Designing a nanobody against a bacterial RusA endodeoxyribonuclease

This site poses a problem of mixed chemistry. Its strands and loops set methionine, proline and tyrosine side chains among charged groups and exposed backbone, so a binder has to cover nonpolar surface without stranding polar atoms away from water. The target is a RusA family crossover junction endodeoxyribonuclease, and the binder is a 119-residue nanobody. Every structure and outcome here is computed, so all statements about binding are predictions.

Target sequence: MIWTDHSVIRGPMGGVLYPVCPVPAPRQVRSDKWKPRPMVQKYRAFRDHIRLLKPRVENGAEIIFYLPMPKSWSKKKKSEMDGQPHRQTPDLDNLAKSFLDSVFDSDAHFSALCLEKYWAKQGGIEVVNEQG

Starting nanobody: QVQLQESGGGLVQAGGSLRLSCAASGTDISTLPMGWYRQAPGKQREWVAGISIAGGTSYADFVKGRFTISRDNAKNTVFLQMNSLKPEDTAVYYCNRLIPYSDVDDLPWGKGTQVTVSS

Predicted complex (target, then binder):
């Protein structure tokens, strides 16, 4: 719970924060039908979770990925890095593909989207739709 | 070390306007989502407005339509234009970077700037 409003979970940009760790889209191969690799299993679990949540994502939305800070970082390091830009893998476009493919059953098309990713204490995806 | 210096507060009559500034040092705000918070006596600090690195803005319902957040990355400064002020807006105003999940008490807060709106 990031905000004091008990009826809505709000992210730090005032959007809807989904407390689901972002997962990049994997390239699935033929053998994954029989014994999916762990990365494909993780993606499928993520997709199923997103589809239960049914996020509303409008054209022109900001989609903000929060990636968990490594457990190996000291308390001091985590304090310094919390909320800082995440500039490592997974790539931002792979995270967006995974999320959008999970939200939309058919081809999705947008003329505008903004994508950002940051370090955070826990994984999350915040969707900030334009004021409607 | 990160330092935040808020300014521009003061005493104003209801319906009036103020422009708050937040000068940052020890951090580059052009790479951070930034926001304004406020705290009235006896209350918890509450989020007021945010601005993303792409320039997207968002506002708490209680200030929507009256306040405008902006930034000047060259000056490493964030602003809050406050119009149509109400006595309920009386609080100390603070800026900081935005973080999810974490208790914001761990952030490096400035002294804030007092805004007092008389009826």
């Amino acid at each position: 719970m990031i905000w004091t409003d008990h009826s809505v979970i709000r992210g730090p940009m005032g959007g809807v924060l989904y407390p689901v760790c972002p997962v990049p889209a994997p390239r699935q191969v033929r053998s994954d039908k029989w014994k999916p690799r762990p990365m494909v299993q993780k993606y499928r679990a993520f997709r199923d979770h997103i589809r239960l949540l049914k996020p509303r994502v409008e054209n022109g939305a900001e989609i903000i990925f929060y990636l968990p800070m490594p457990k190996s970082w000291s308390k001091k390091k985590k304090s310094e890095m919390d909320g800082q830009p995440h500039r490592q893998t997974p790539d931002l476009d792979n995270l967006a593909k995974s999320f959008l493919d999970s939200v939309f059953d058919s081809d999705a098309h947008f003329s505008a989207l903004c994508l950002e990713k940051y370090w955070a204490k826990q994984g999350g995806i915040e969707v900030v739709n334009e004021q409607g | 070390q990160v330092q935040l210096q808020e300014s521009g507060g003061g005493l104003v009559q209801a319906g009036g306007s103020l422009r708050l500034s937040c000068a940052a040092s020890g951090t580059d705000i052009s790479t951070l989502p930034m926001g304004w918070y406020r705290q009235a006596p006896g209350k918890q600090r509450e989020w007021v407005a945010g601005i993303s690195i792409a320039g997207g803005t968002s506002y708490a319902d209680f200030v929507k339509g009256r306040f405008t957040i902006s930034r000047d990355n060259a000056k490493n400064t964030v602003f809050l234009q406050m119009n149509s002020l109400k006595p309920e807006d009386t609080a100390v105003y603070y800026c900081n970077r935005l973080i999810p999940y974490s208790d914001v008490d761990d952030l490096p807060w400035g002294k804030g700037t007092q805004v007092t709106v008389s009826s």

Numbering runs sequentially along each chain, with no antibody scheme. Edits are always in the binder, and each variant is built on the running best and compared with it.

The first variant combines G to D at position 56 in CDR2 with P to G at position 100 in CDR3, and ranks far lower. Binder G56 only grazes target M13 and E62, whereas P100 rests against target P12, Y66 and A120. The variant has no reliable pose. Glycine may cost CDR3 both rigidity and nonpolar contact, and the aspartate may repel E62.

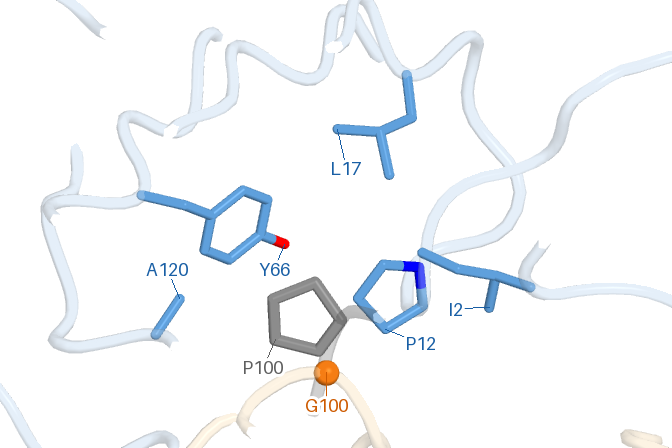
P to G at position 100, laid onto the earlier pose near target P12, Y66 and A120, with the old side chain gray, the new orange and target residues blue. Only one of the repeated predictions is pictured each time, with dashes for its possible hydrogen bonds; the discussion ignores those that don't recur across predictions.

With L to N at position 98 and P to A at position 100, both in CDR3, the design comes out far behind in the prediction. The original leucine lies against target P12 and M13, next to the proline's contacts. No trustworthy pose emerges, plausibly because both edits take nonpolar surface from the same patch.

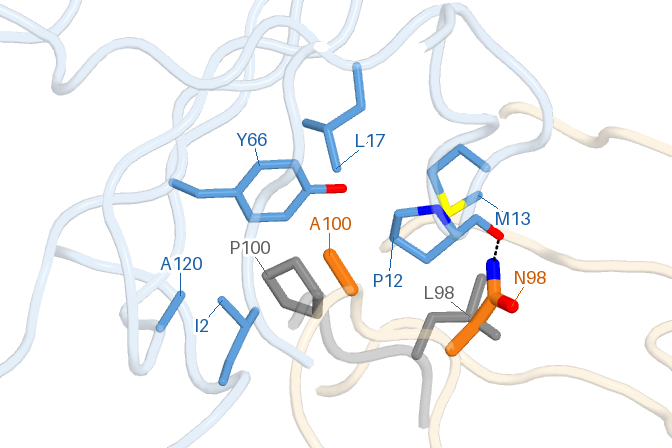
L to N at position 98 and P to A at position 100, with target P12, M13, Y66 and A120.

Pairing I to Q at position 51 in CDR2 with P to L at position 100 is much inferior by the score. Either residue at 51 just brushes target M13. L100 keeps the proline's partners and adds target L17. Binder Y101 gains target I2 but loses its contact and backbone hydrogen bond with G123, and binder I53 leaves target E116. Leucine may shift the loop, or glutamine may disturb the nanobody's own packing.

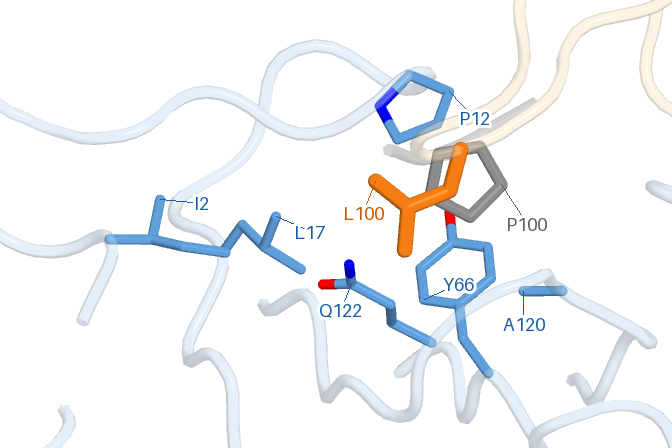
P to L at position 100, with target P12, L17, Y66 and A120.

Next come I to T at position 53 in CDR2 and Y to I at position 101 in CDR3, which rank far lower. Binder I53 normally meets target E116, while Y101 lies along target L17, P19, Q122 and G123 and hydrogen bonds to the G123 backbone. The variant cannot be placed with confidence. Isoleucine has neither the reach nor the hydroxyl of tyrosine, which could explain the drop.

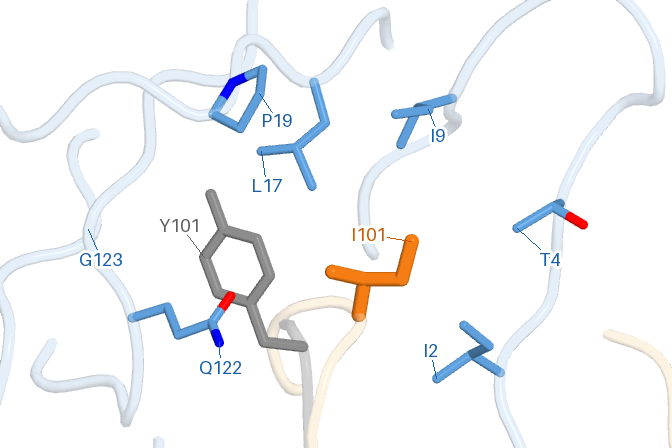
Y to I at position 101, with target L17, P19, Q122 and G123.

L to I at position 32 in CDR1, together with A to L at position 54 in CDR2, ranks higher. I32 keeps the leucine's contact with target Q84 and adds P85. L54 stays against target C114, although the backbone hydrogen bond from A54 to target E116 is gone. Better nonpolar fit may outweigh that loss, but neither edit is tested alone. Both carry forward in the new running best.

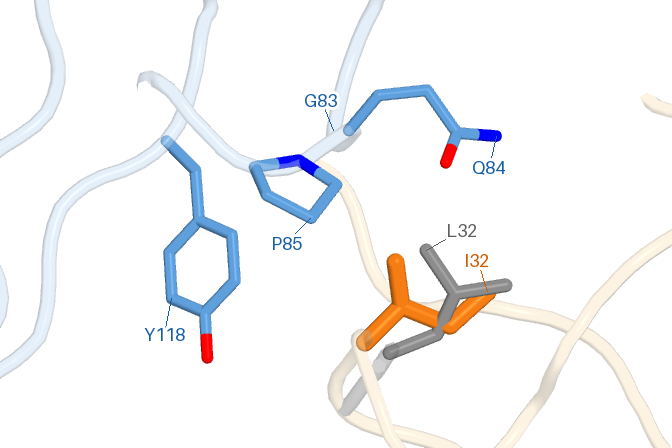
L to I at position 32, with target Q84 and P85.

A variant with S to Y at position 52 in CDR2 and I to N at position 99 in CDR3 falls far behind in the prediction. Binder S52 touches target M13 and hydrogen bonds to E62, and I99 leans on target D82. No dependable pose remains. Tyrosine may simply be too large for the serine's place, though the asparagine could contribute.

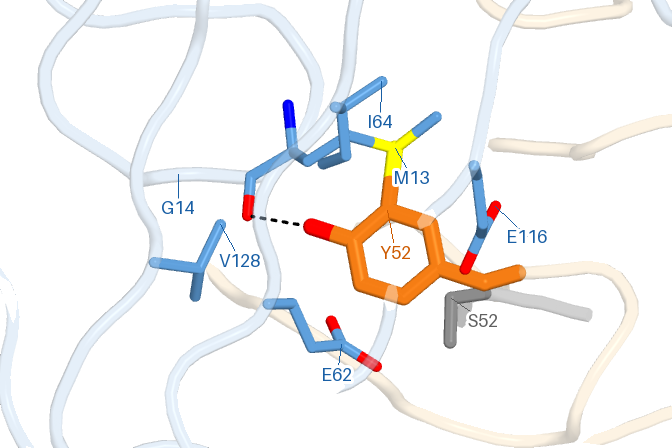
S to Y at position 52, with target M13, E62 and E116.

P to I at position 100 plus Y to I at position 101 is far inferior by the score. These neighbors ordinarily span the target from P12 and Y66 across to L17 and G123, and without them the pose is uncertain. Both replacements are hydrophobic, which suggests that this stretch of CDR3 needs a particular shape as well as nonpolar surface.

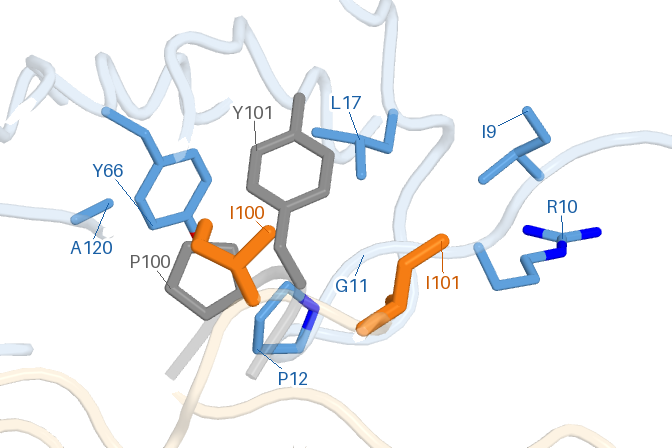
P to I at position 100 and Y to I at position 101, with target P12, L17, Y66 and A120.

The design ranks much lower with T to L at position 31 in CDR1 and I to H at position 99. Binder T31 sits at the fringe of target P85, R87 and Y118, and I99 against target D82. The model offers no credible pose. The histidine ring may crowd the D82 loop, and leucine gives R87 no polar partner, but the cause is unresolved.

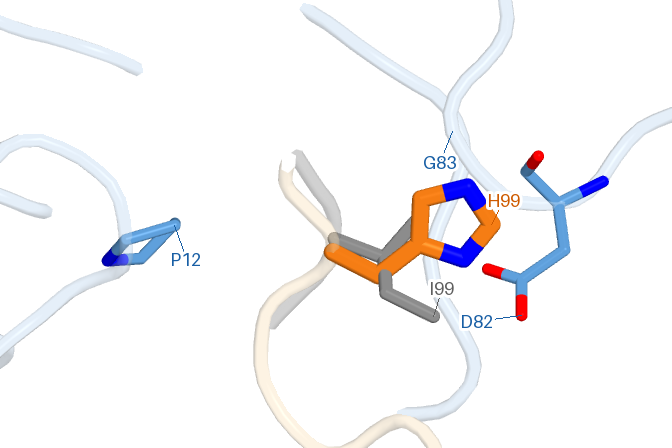
I to H at position 99, with target P12, D82 and G83.

Combining T to P at position 31 with S to D at position 102 in CDR3 leaves the design far behind in the prediction. P31 makes fuller contact with target P85 than the threonine does. However, binder S102 hydrogen bonds to target D82, and D102 holds no lasting contact. Replacing a hydrogen bond donor with a like charge is a likely cost, and proline may also constrain CDR1.

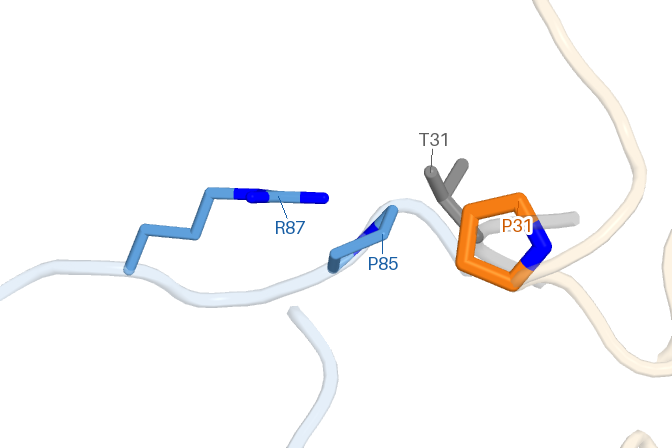
T to P at position 31, with target P85 and R87.

I to L at position 51 and S to L at position 58, both in CDR2, rank far lower. Position 51 loses its faint touch on target M13. Position 58 trades a hydrogen bond to the M13 backbone for contact with target G14. Elsewhere, binder R97 gains target G83 and Q84 while binder I32 loses Q84. The new contacts seem a poor substitute for the serine's bond, though position 51 may share the blame.

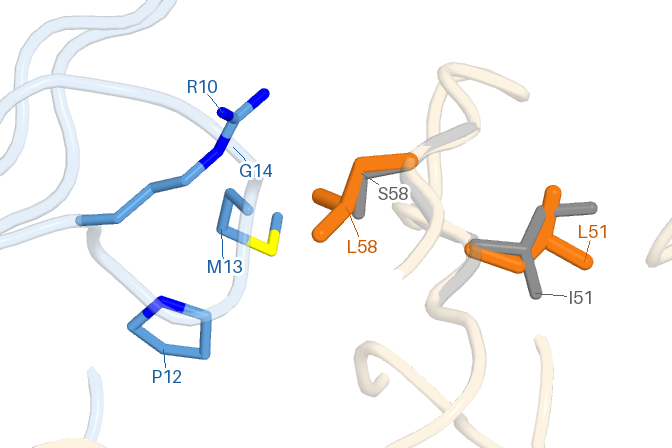
I to L at position 51 and S to L at position 58, with the old binder laid onto the new pose near target P12, M13 and G14.

The variant carrying I to E at position 51 and I to L at position 53 is inferior by the score. E51 stays marginal to target M13. L53 only skims target E116 and Y118, where isoleucine sits firmly against E116. That looser fit may matter, as may a charge at position 51, which usually faces into a nanobody's fold.

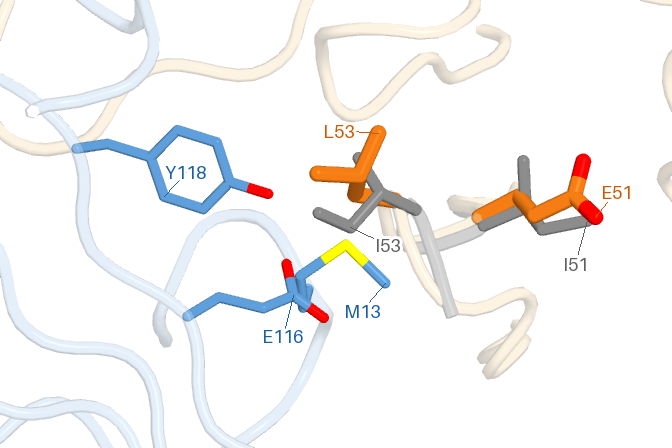
I to E at position 51 and I to L at position 53, with target M13, E116 and Y118.

T to E at position 31 with I to T at position 99 comes out ahead in the prediction. E31 turns a glancing contact into packing with target P85 and a salt bridge to R87. T99 remains against target D82 and adds a hydrogen bond to it, while binder Y101 loses target P19. Each edit gives a charged target residue a suitable partner, so either could be responsible. Threonine also keeps isoleucine's branched shape, unlike the asparagine and histidine tried earlier. Both edits join the running best.

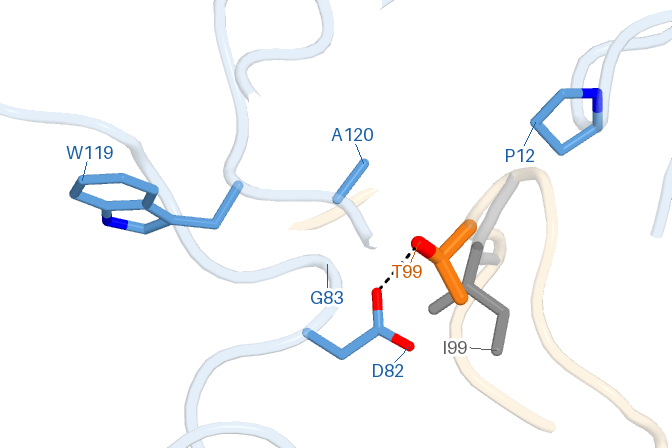
I to T at position 99, with target D82 and G83.

Putting I to L at position 51 together with Y to D at position 101 ranks far lower. The isoleucine has little contact with target M13, but the tyrosine engages target L17, Q122 and G123. The binder has no convincing placement. Since an earlier L51 variant retains a pose, suspicion falls mainly on exchanging the aromatic ring for a short, charged group.

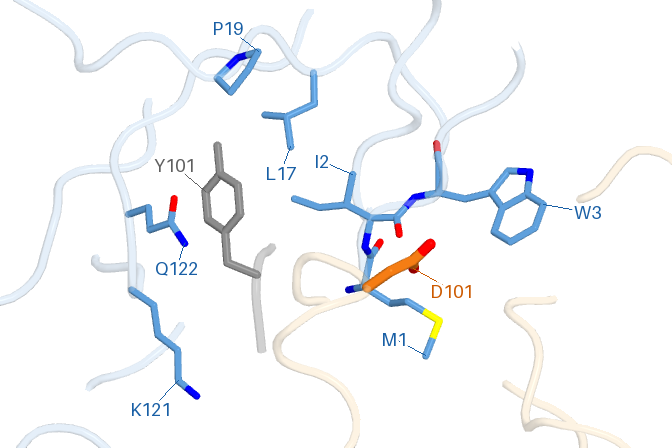
Y to D at position 101, laid onto the earlier pose near target L17, P19 and Q122.

P to L at position 33 in CDR1 and G to N at position 56 are together superior by the score. L33 keeps the proline's contacts with target M13 and Y118 and extends to Y66. N56 lies against target E62 and hydrogen bonds to it, where glycine hardly reaches. Its amide can donate a bond that the aspartate tried earlier ordinarily cannot. Binder Y37, W47 and I53 gain target M1, W3 and Y118 respectively, while binder L98 loses M13. The improvement may therefore be spread across the interface, and both edits are kept.

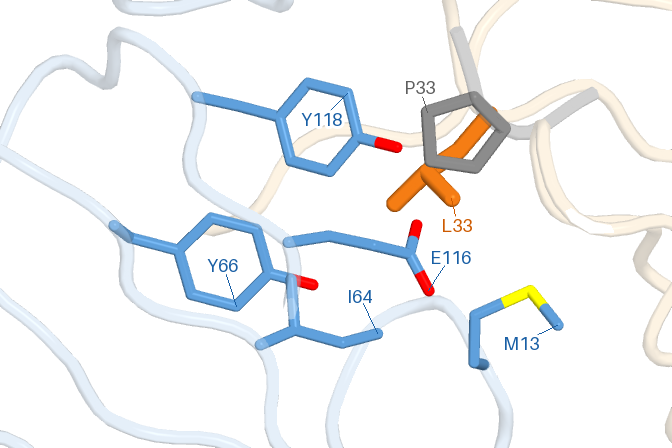
P to L at position 33, with target M13, Y66 and Y118.

With I to T at position 53 and N to G at position 56, the design ranks about level with the running best. T53 hydrogen bonds to target E116 and Y118 and still lies against Y118, whereas isoleucine packs with both. G56 gives up target E62 and only brushes M13. The gains and losses may cancel, or both edits may matter little. Threonine's apparent tolerance here hints that losing Y101 drives the earlier T53 variant's drop. Neither edit carries forward.

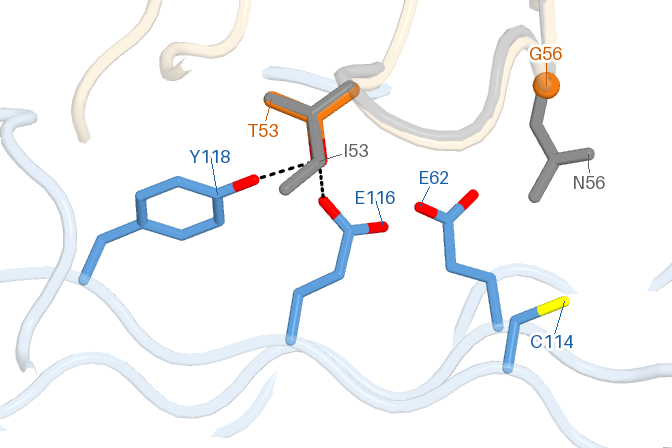
I to T at position 53 and N to G at position 56, with target E62, E116 and Y118.

The overall best design carries E31, I32, L33, L54, N56 and T99. It ranks far higher than the start, and its interface is predicted with confidence.

Final nanobody: QVQLQESGGGLVQAGGSLRLSCAASGTDISEILMGWYRQAPGKQREWVAGISILGNTSYADFVKGRFTISRDNAKNTVFLQMNSLKPEDTAVYYCNRLTPYSDVDDLPWGKGTQVTVSS

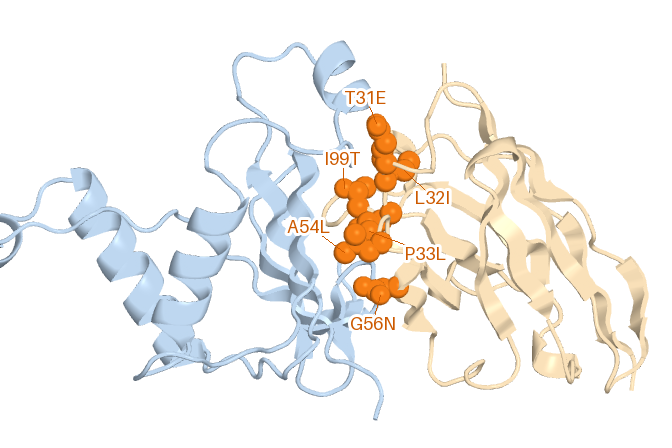
The final complex, with the target pale blue, the binder pale orange and side chains that differ from the start as orange spheres.

The predictions favor a binder that preserves its central CDR3 contacts, with L98 against target P12, P100 against P12, Y66 and A120, and Y101 along L17, Q122 and G123. They favor nonpolar side chains at binder positions 32, 33 and 54, facing target Q84, the M13, Y66 and Y118 patch, and C114, with framework W47 covering target W3, M13 and G14. Position 53 appears to accept isoleucine or threonine.

Polar target groups are best met by compact donors or opposite charges. Binder S52 and N56 serve target E62, T99 and S102 serve D82, and E31 and D106 pair with R87 and K121. Binder S58 bonds to the backbone of target M13, and R97 to that of S79 and D82. Because edits come in pairs, individual effects remain inferences, but the predictions argue against replacing P100, Y101 or I51, adding bulk at 52 or 58, or placing acids beside target E62 and D82.